Side-chain changes in a nanobody against NT5C

The target is the 5' nucleotidase, deoxy (pyrimidine), type C protein (NT5C) of an unclassified Paenibacillus.

Target sequence: MHIALVDIDNTICQTNEKIYTKVNRIDVDPLSLPQEFFMNNPDVYLDAEPALGAAEKLKEFIEQGNHLFYVTEREAWTKTITEFWFKEHNFPRLPVIYTDDKRRAALRLKATLCIEDDPCELQTLMDLIPALVPAKNYNKSFERRFKDWSSLNLTRVD

Starting nanobody, numbered sequentially along the chain: QVQLVESGGGLVQAGDSLRLSCAASGRTDSDDFRGWFRQALGKEREFVAVIVEEEDSPYYTDSVKGRFTISRDNAKNTVYLQMNSLKPEDTAVYYCARLALEYDQGTGKRTARLYWGQGTQVTVSS

Computed backbone of the complex, before any changes:
């Protein structure tokens, strides 16, 4: 049984694809955009496409007896969009932790693993808990990468 | 058309309290959230506090937790920010904001947009 922290942006949804559409450029680093960008463009969260198979796999993990929390660097003003998005895409309704310190959240919740795409977050978590990494061009150096949610199996993560 | 009007700003001394008000005019049935942001001179606008749902589940940025309290009076269509133990670092223009999820019948899609008030200045002198 795991206590898993599940990232939202670019893990269970494709937020960067909507960001690139909004800025109409491919040379922008979405991870470095200021909060003012998102305050002016909150629809990048609303319109993000779900990652294929993620909702069903998360439900399967819950049915297997695991405890899941969403953990996000989104600011809390996005709560209404985030919860509407979960409903629209049939994601399990779980506690959402809005924080810029995922390591502290992992310690407080006694998390046993995380699912996270962001190299900066992974670096803060790697010596604490194992990570499952949705494969992206910017995280190729990390272990336990997966391309397909449907094949993901928590029982092989010690 | 919804308009947000802030009031209650002013000049105070460190340790003082202020209460900001934000009245909304027009229909707000589609309002899912109302909150406060602030912008200090030369800095980006930052989130301060939000009250999102009927259950009164407020959220605060860390620097104001325990000092600021957000509340809502639905009968007056007004949101308040009670600011206690004010510090010089709280000096900023405070903006009321609402997040709207609006249905566009022309496209058949929902859109998300933040709407802003004009701002009210809060200055905390040491």
């Amino acid at each position: 049984m795991h206590i898993a922290l599940v990232d939202i942006d670019n893990t269970i949804c494709q937020t960067n694809e909507k960001i690139y559409t909004k800025v109409n450029r491919i040379d922008v680093d979405p991870l470095s955009l200021p909060q003012e960008f998102f305050m002016n463009n909150p629809d990048v969260y609303l319109d993000a496409e779900p990652a294929l198979g993620a909702a069903e796999k998360l439900k399967e993990f819950i049915e297997q007896g695991n405890h899941l929390f969403y953990v996000t660097e989104r600011e809390a003003w996005t709560k209404t969009i985030t919860e509407f998005w979960f409903k629209e895409h049939n994601f399990p309704r779980l506690p959402v932790i809005y924080t810029d310190d995922k390591r502290r959240a992992a310690l407080r919740l006694k998390a046993t693993l995380c699912i996270e795409d962001d190299p900066c977050e992974l670096q803060t978590l790697m010596d604490l808990i194992p990570a499952l990494v949705p494969a992206k061009n910017y995280n190729k150096s990390f272990e336990r990468r997966f391309k397909d949610w449907s094949s993901l199996n928590l029982t092989r993560v010690d | 058309q919804v308009q947000l009007v802030e009031s209650g700003g002013g000049l105070v001394q460190a340790g003082d309290s202020l209460r900001l008000s934000c009245a909304a005019s027009g229909r707000t049935d589609s309002d899912d959230f109302r909150g406060w942001f602030r912008q200090a001179l030369g800095k980006e606008r930052e989130f301060v506090a939000v009250i999102v749902e009927e259950e009164d589940s407020p959220y605060y940025t860390d620097s104001v937790k325990g000092r600021f309290t957000i509340s809502r009076d639905n009968a007056k269509n007004t949101v308040y920010l009670q600011m206690n133990s004010l510090k010089p670092e709280d000096t900023a223009v405070y903006y009321c904001a609402r997040l709207a999820l609006e249905y566009d019948q022309g496209t058949g899609k929902r859109t998300a947009r933040l709407y802003w008030g004009q701002g009210t200045q809060v200055t905390v002198s040491s």

All structures and binding effects here are computed, and only experiments could confirm them.

The first trial makes Leu99Ile/Thr111Ile in the nanobody's CDR3. Leu99 rests on the target's Pro42 and Ile81, while Thr111 grazes its Leu46. Applied to the starting design, the pair is predicted to strongly disfavor binding. No reliable pose emerges. Branching near the backbone may fit poorly at 99, though either change could be responsible. The starting design remains the parent, the design each trial builds on and is compared with.

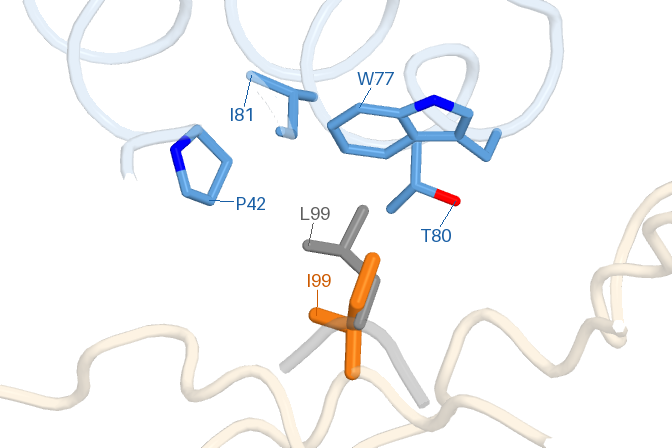
Leu99Ile overlaid on the parent's pose near Pro42 and Ile81, with the old side chain gray, the new one orange and target residues blue. Throughout, dashed lines are the polar contacts of just the one model drawn; the text counts only contacts that most of the models share.

Ala112Tyr replaces a CDR3 methyl group nestled among the target's Pro42, Leu46 and Ile81. This nanobody is predicted to fall far short of the parent, and it has no dependable placement. The hollow probably lacks room for a ring.

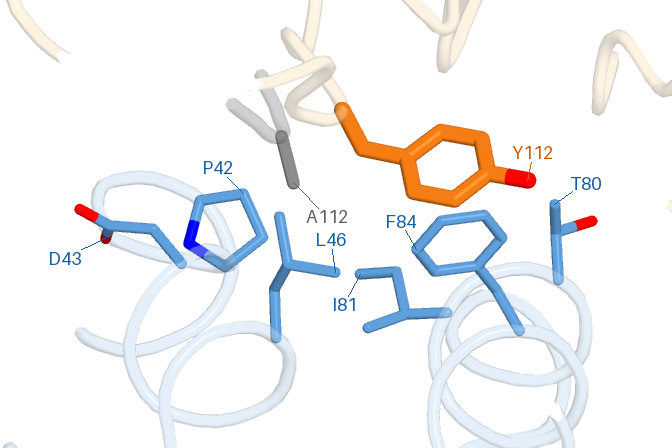
Ala112Tyr overlaid on the parent's pose near Pro42, Leu46 and Ile81.

Next comes Asp32Gly/Leu114His. Asp32 in CDR1 brushes the target's Thr80, and Leu114 in CDR3 lies against its Met39 and Trp77. The variant looks like a much worse binder in the model, with no settled pose. A polar histidine may suit that greasy surface poorly, but the glycine could also contribute.

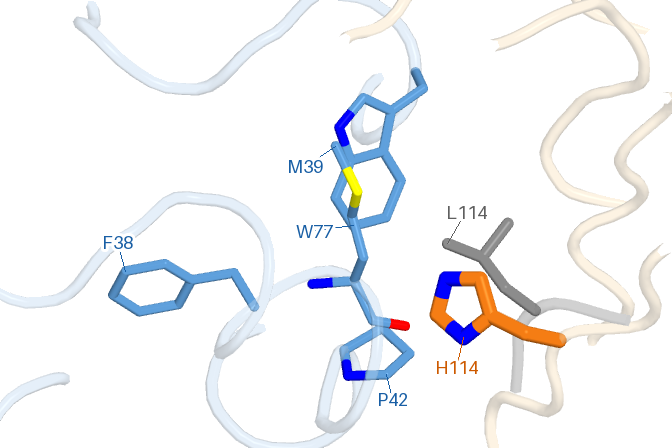
Leu114His overlaid on the parent's pose near Met39 and Trp77.

Leu114Arg changes only the leucine on the target's Met39 and Trp77. It severely compromises predicted affinity, leaving the complex uncertain. Burying a charge against these hydrophobic side chains is likely costly.

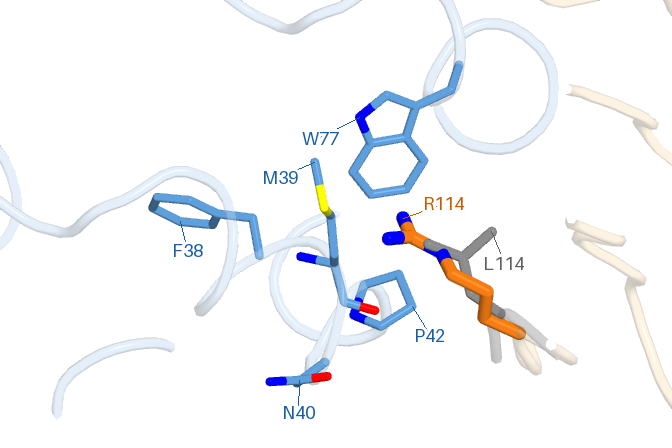
Leu114Arg overlaid on the parent's pose near Met39 and Trp77.

Leu101Ile/Arg110Leu alters two CDR3 residues that touch the target's Phe84, with Leu101 also meeting its Thr80. Versus the parent, the variant is predicted to be the stronger binder. Both new residues keep those contacts, and Ile101 adds the target's Ile81. Fuller nonpolar packing may explain the gain, though neither change can be credited alone. Both carry forward.

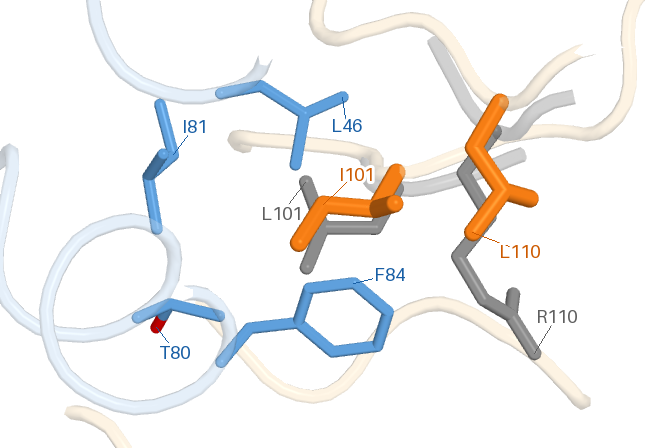
Leu101Ile/Arg110Leu beside Thr80, Ile81 and Phe84.

Tyr59Leu replaces a CDR2 ring lying on the target's Ala76, Lys79 and Tyr98. The change heavily disfavors binding in the calculation, and no credible pose is found. Leucine's forked shape may sit badly at this spot.

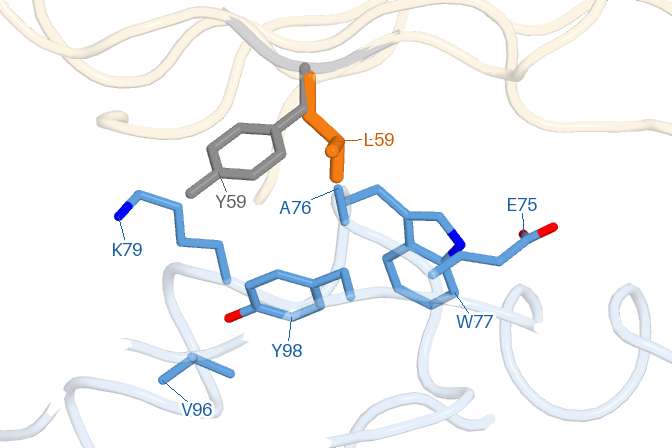
Tyr59Leu overlaid on the parent's pose near Ala76, Lys79 and Tyr98.

Asp32Lys reverses the charge of the CDR1 residue that skims the target's Thr80. The resulting nanobody outperforms the parent in predicted binding and takes its place. Lys32 makes no lasting contact, while Ile101 gains the target's Leu46 and Leu99 loses its Pro42. These contacts do not explain the gain, though a positive charge may complement a fairly acidic target.

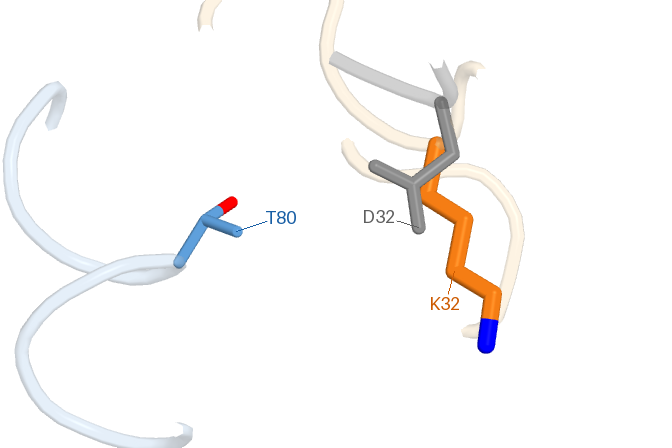
Asp32Lys beside Thr80.

Arg113Leu changes a CDR3 residue only lightly in touch with the target's Pro42. As modelled, the variant looks like a far worse binder. The pose moves, and Leu113 holds no consistent contact. So faint an original contact cannot account for this, and the arginine may instead support the loop's shape.

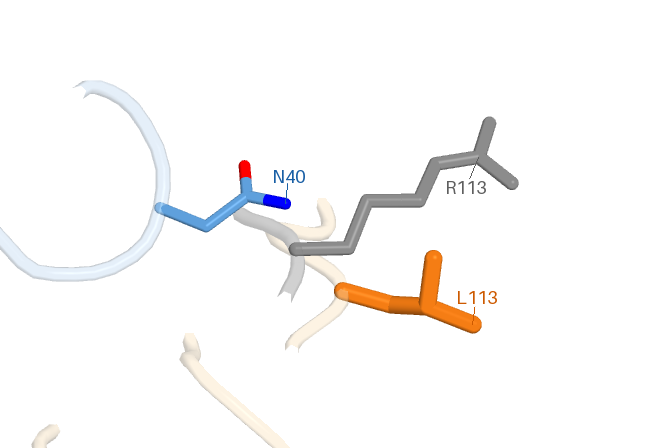
Arg113Leu near Asn40, with the parent overlaid on the variant's pose.

Phe33Gly removes a CDR1 ring that leans on the target's Trp77. The change boosts predicted affinity and is kept. Gly33 has no persistent contact, but the Lys32 backbone now hydrogen-bonds to the target's Thr80. Framework Phe47 reaches the target's Glu75, and Ile101 trades Leu46 for Thr80. Losing the bulk may let CDR1 settle closer.

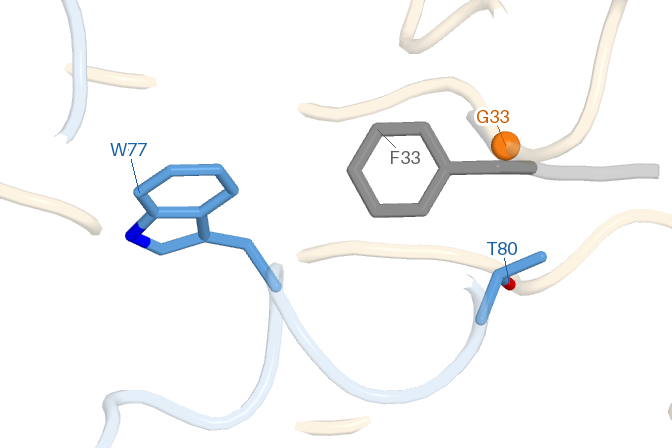
Phe33Gly beside Trp77 and Thr80.

Leu99Phe enlarges the CDR3 residue resting on the target's Ile81. Versus the parent, this is probably the weaker binder by the computed estimate. Phe99 touches the target's Pro42, Trp77, Thr80 and Ile81, yet Ile101 loses Thr80. The ring may crowd its neighbors, so more contact need not mean a better fit.

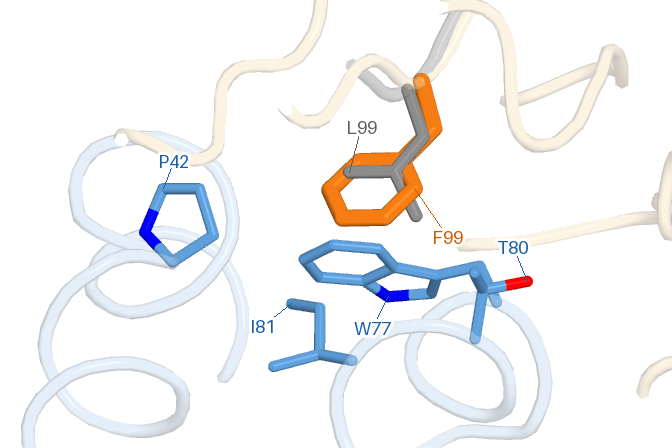
Leu99Phe among Pro42, Trp77, Thr80 and Ile81.

Ala112Tyr returns on the current parent, where the alanine still sits among the target's Pro42, Leu46 and Ile81. It is predicted to sharply disfavor binding, again without a reliable pose. The intervening changes apparently open no extra room.

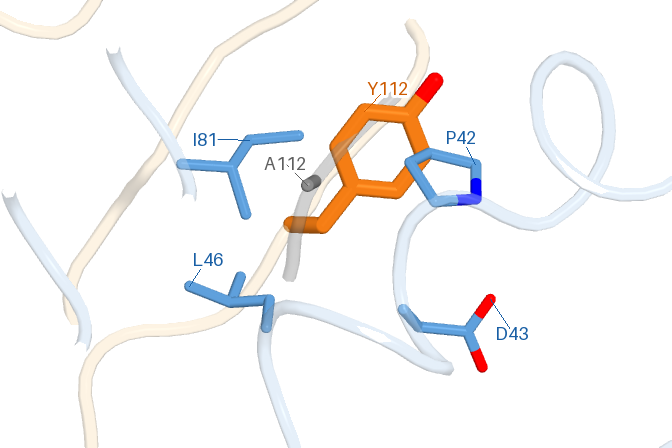
Ala112Tyr beside Pro42, Leu46 and Ile81.

Val50Ile adds one carbon to a CDR2 residue now against the target's Trp77. This design roughly matches the parent in modelled binding and is not kept. Ile50 retains Trp77, while the Lys32 hydrogen bond and Phe47's contact with the target's Ala76 disappear. The extra carbon seems tolerable, and the hydrogen bond dispensable here.

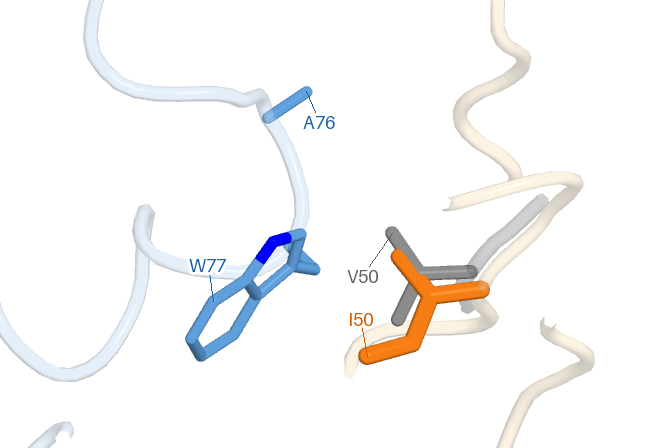
Val50Ile beside Ala76 and Trp77.

In Glu55Thr/Tyr103Thr, the CDR2 glutamate forms a salt bridge with the target's Lys79 but also lies near its like-charged Glu83. Tyr103 in CDR3 has no regular contact. In the prediction, the variant looks neither better nor worse, so the parent stays. Neither threonine engages the target, and Ile101 loses Thr80. The lost attraction and relieved repulsion may cancel.

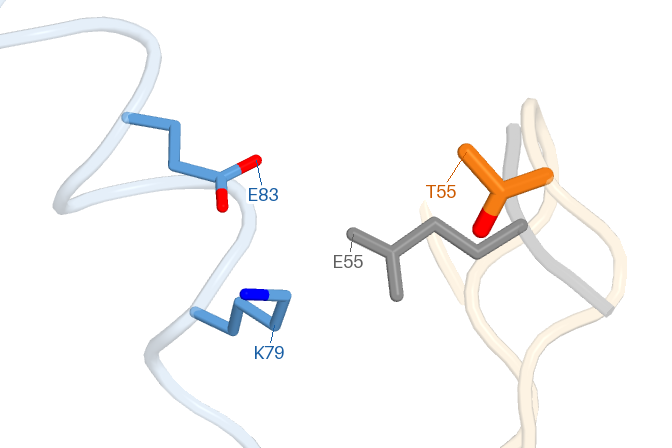
Glu55Thr beside Lys79 and Glu83.

Val50Ile/Leu99Ile alters the residues on the target's Trp77 and Ile81, respectively. The pair greatly compromises computed affinity. The nanobody shifts, Ile50 leaves Trp77, and Ile99 merely grazes the target's Leu46. Lys32 and Ile101 lose their hydrogen bond and packing with Thr80. Since Val50Ile alone is neutral, suspicion falls on isoleucine's shape at 99, by itself or in combination.

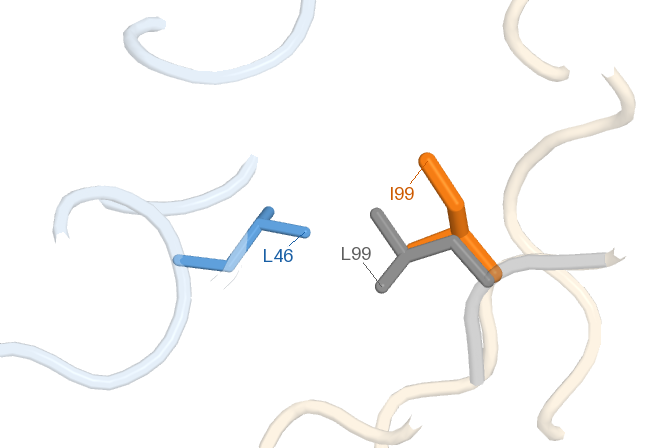
Leu99Ile near Leu46, with the parent overlaid on the variant's pose.

Leu110Thr puts a smaller, more polar residue where CDR3 meets the target's Phe84. The variant is expected to bind about as well as the parent, which is retained. Thr110 still touches Phe84, suggesting that this contact does not need a large hydrophobic group.

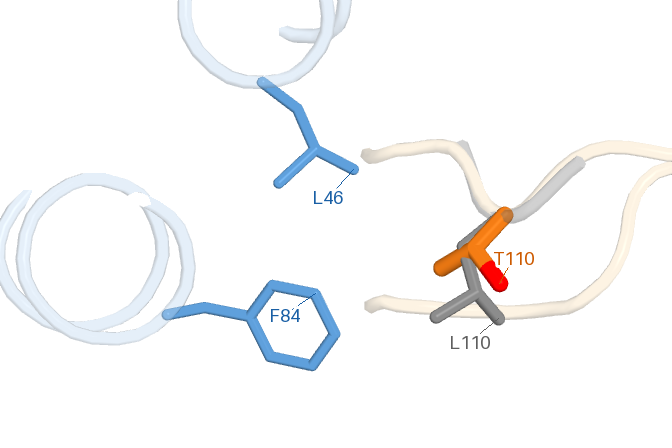
Leu110Thr beside Leu46 and Phe84.

Tyr59Pro replaces the CDR2 tyrosine, now on the target's Ala76 and Lys79. The change is predicted to be binding-neutral and is not adopted. Pro59 keeps Ala76 and Val52 gains the target's Thr80, while Phe47 loses Glu75 and Ile101 loses Thr80. An aromatic ring thus seems unnecessary. The contacts do not explain why leucine fared so differently, though that trial had another parent.

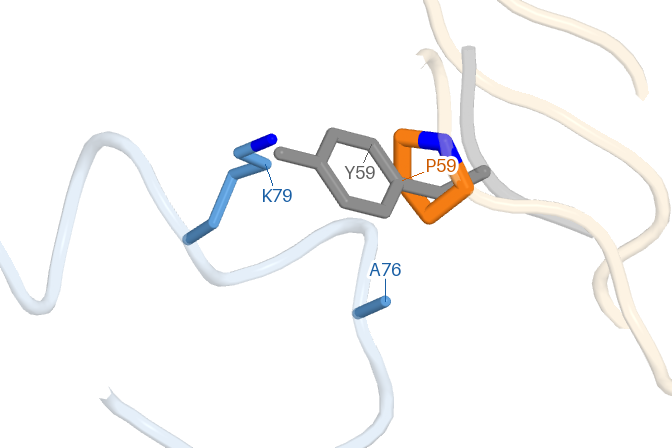
Tyr59Pro beside Ala76 and Lys79.

Leu99Tyr/Ala112Gly enlarges one CDR3 residue on the target's Ile81 and trims another among its Pro42, Leu46 and Ile81. This nanobody badly underperforms the parent in predicted binding and finds no convincing pose. Tyrosine may crowd the site, as phenylalanine seemed to, and glycine may leave a gap, but the effects cannot be separated.

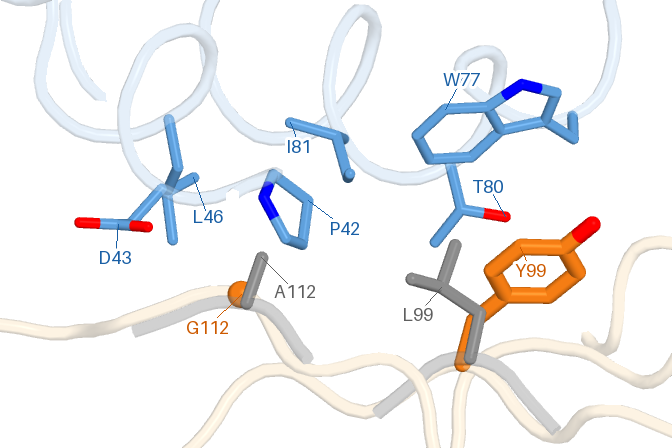
Leu99Tyr/Ala112Gly near Pro42, Leu46, Trp77 and Ile81.

Thr111Gly strips a CDR3 side chain that just reaches the target's Asp43 and Leu46. The variant looks about equal to the parent in the model and is set aside. Gly111 still brushes Leu46, so the threonine probably contributes little.

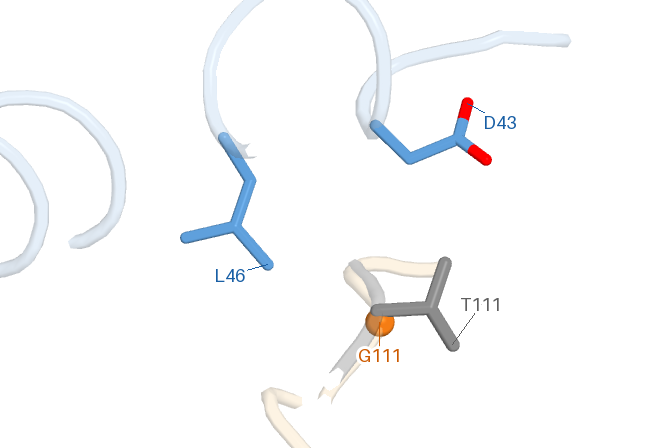
Thr111Gly beside Asp43 and Leu46.

The best design overall carries Asp32Lys/Phe33Gly/Leu101Ile/Arg110Leu. It is predicted to bind far better than the start, with a confidently modelled interface.

Final sequence: QVQLVESGGGLVQAGDSLRLSCAASGRTDSDKGRGWFRQALGKEREFVAVIVEEEDSPYYTDSVKGRFTISRDNAKNTVYLQMNSLKPEDTAVYYCARLAIEYDQGTGKLTARLYWGQGTQVTVSS

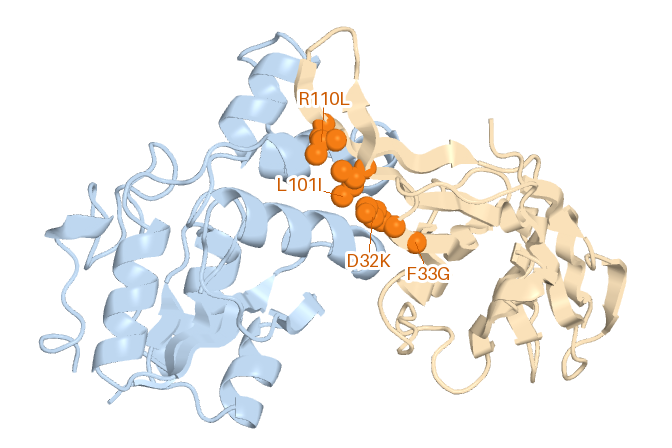
The whole final complex, with the target pale blue, the nanobody pale orange and side chains that differ from the start as orange spheres.

The predictions favor close nonpolar packing on the target's helices, chiefly at Met39, Pro42, Leu46, Trp77, Thr80, Ile81 and Phe84. CDR3 supplies much of it, with leucine at 99 against Ile81, isoleucine at 101 against Thr80 and Phe84, a small alanine at 112, and leucine at 114 against Met39 and Trp77. The nanobody's framework Phe37, Phe47 and Trp116, never varied here, help cover Met39 and Trp77. In CDR1, lysine at 32 and glycine at 33 are preferred, with the backbone approaching the target's Thr80.

There is predicted latitude for isoleucine at nanobody position 50, proline at 59, threonine at 110, glycine at 111 and threonines together at 55 and 103, so the salt bridge to the target's Lys79 appears optional. The predictions argue against aromatic bulk at 99 or 112, a positive charge at 114, leucine at 59 or 113 and, less certainly, isoleucine at 99 or histidine at 114.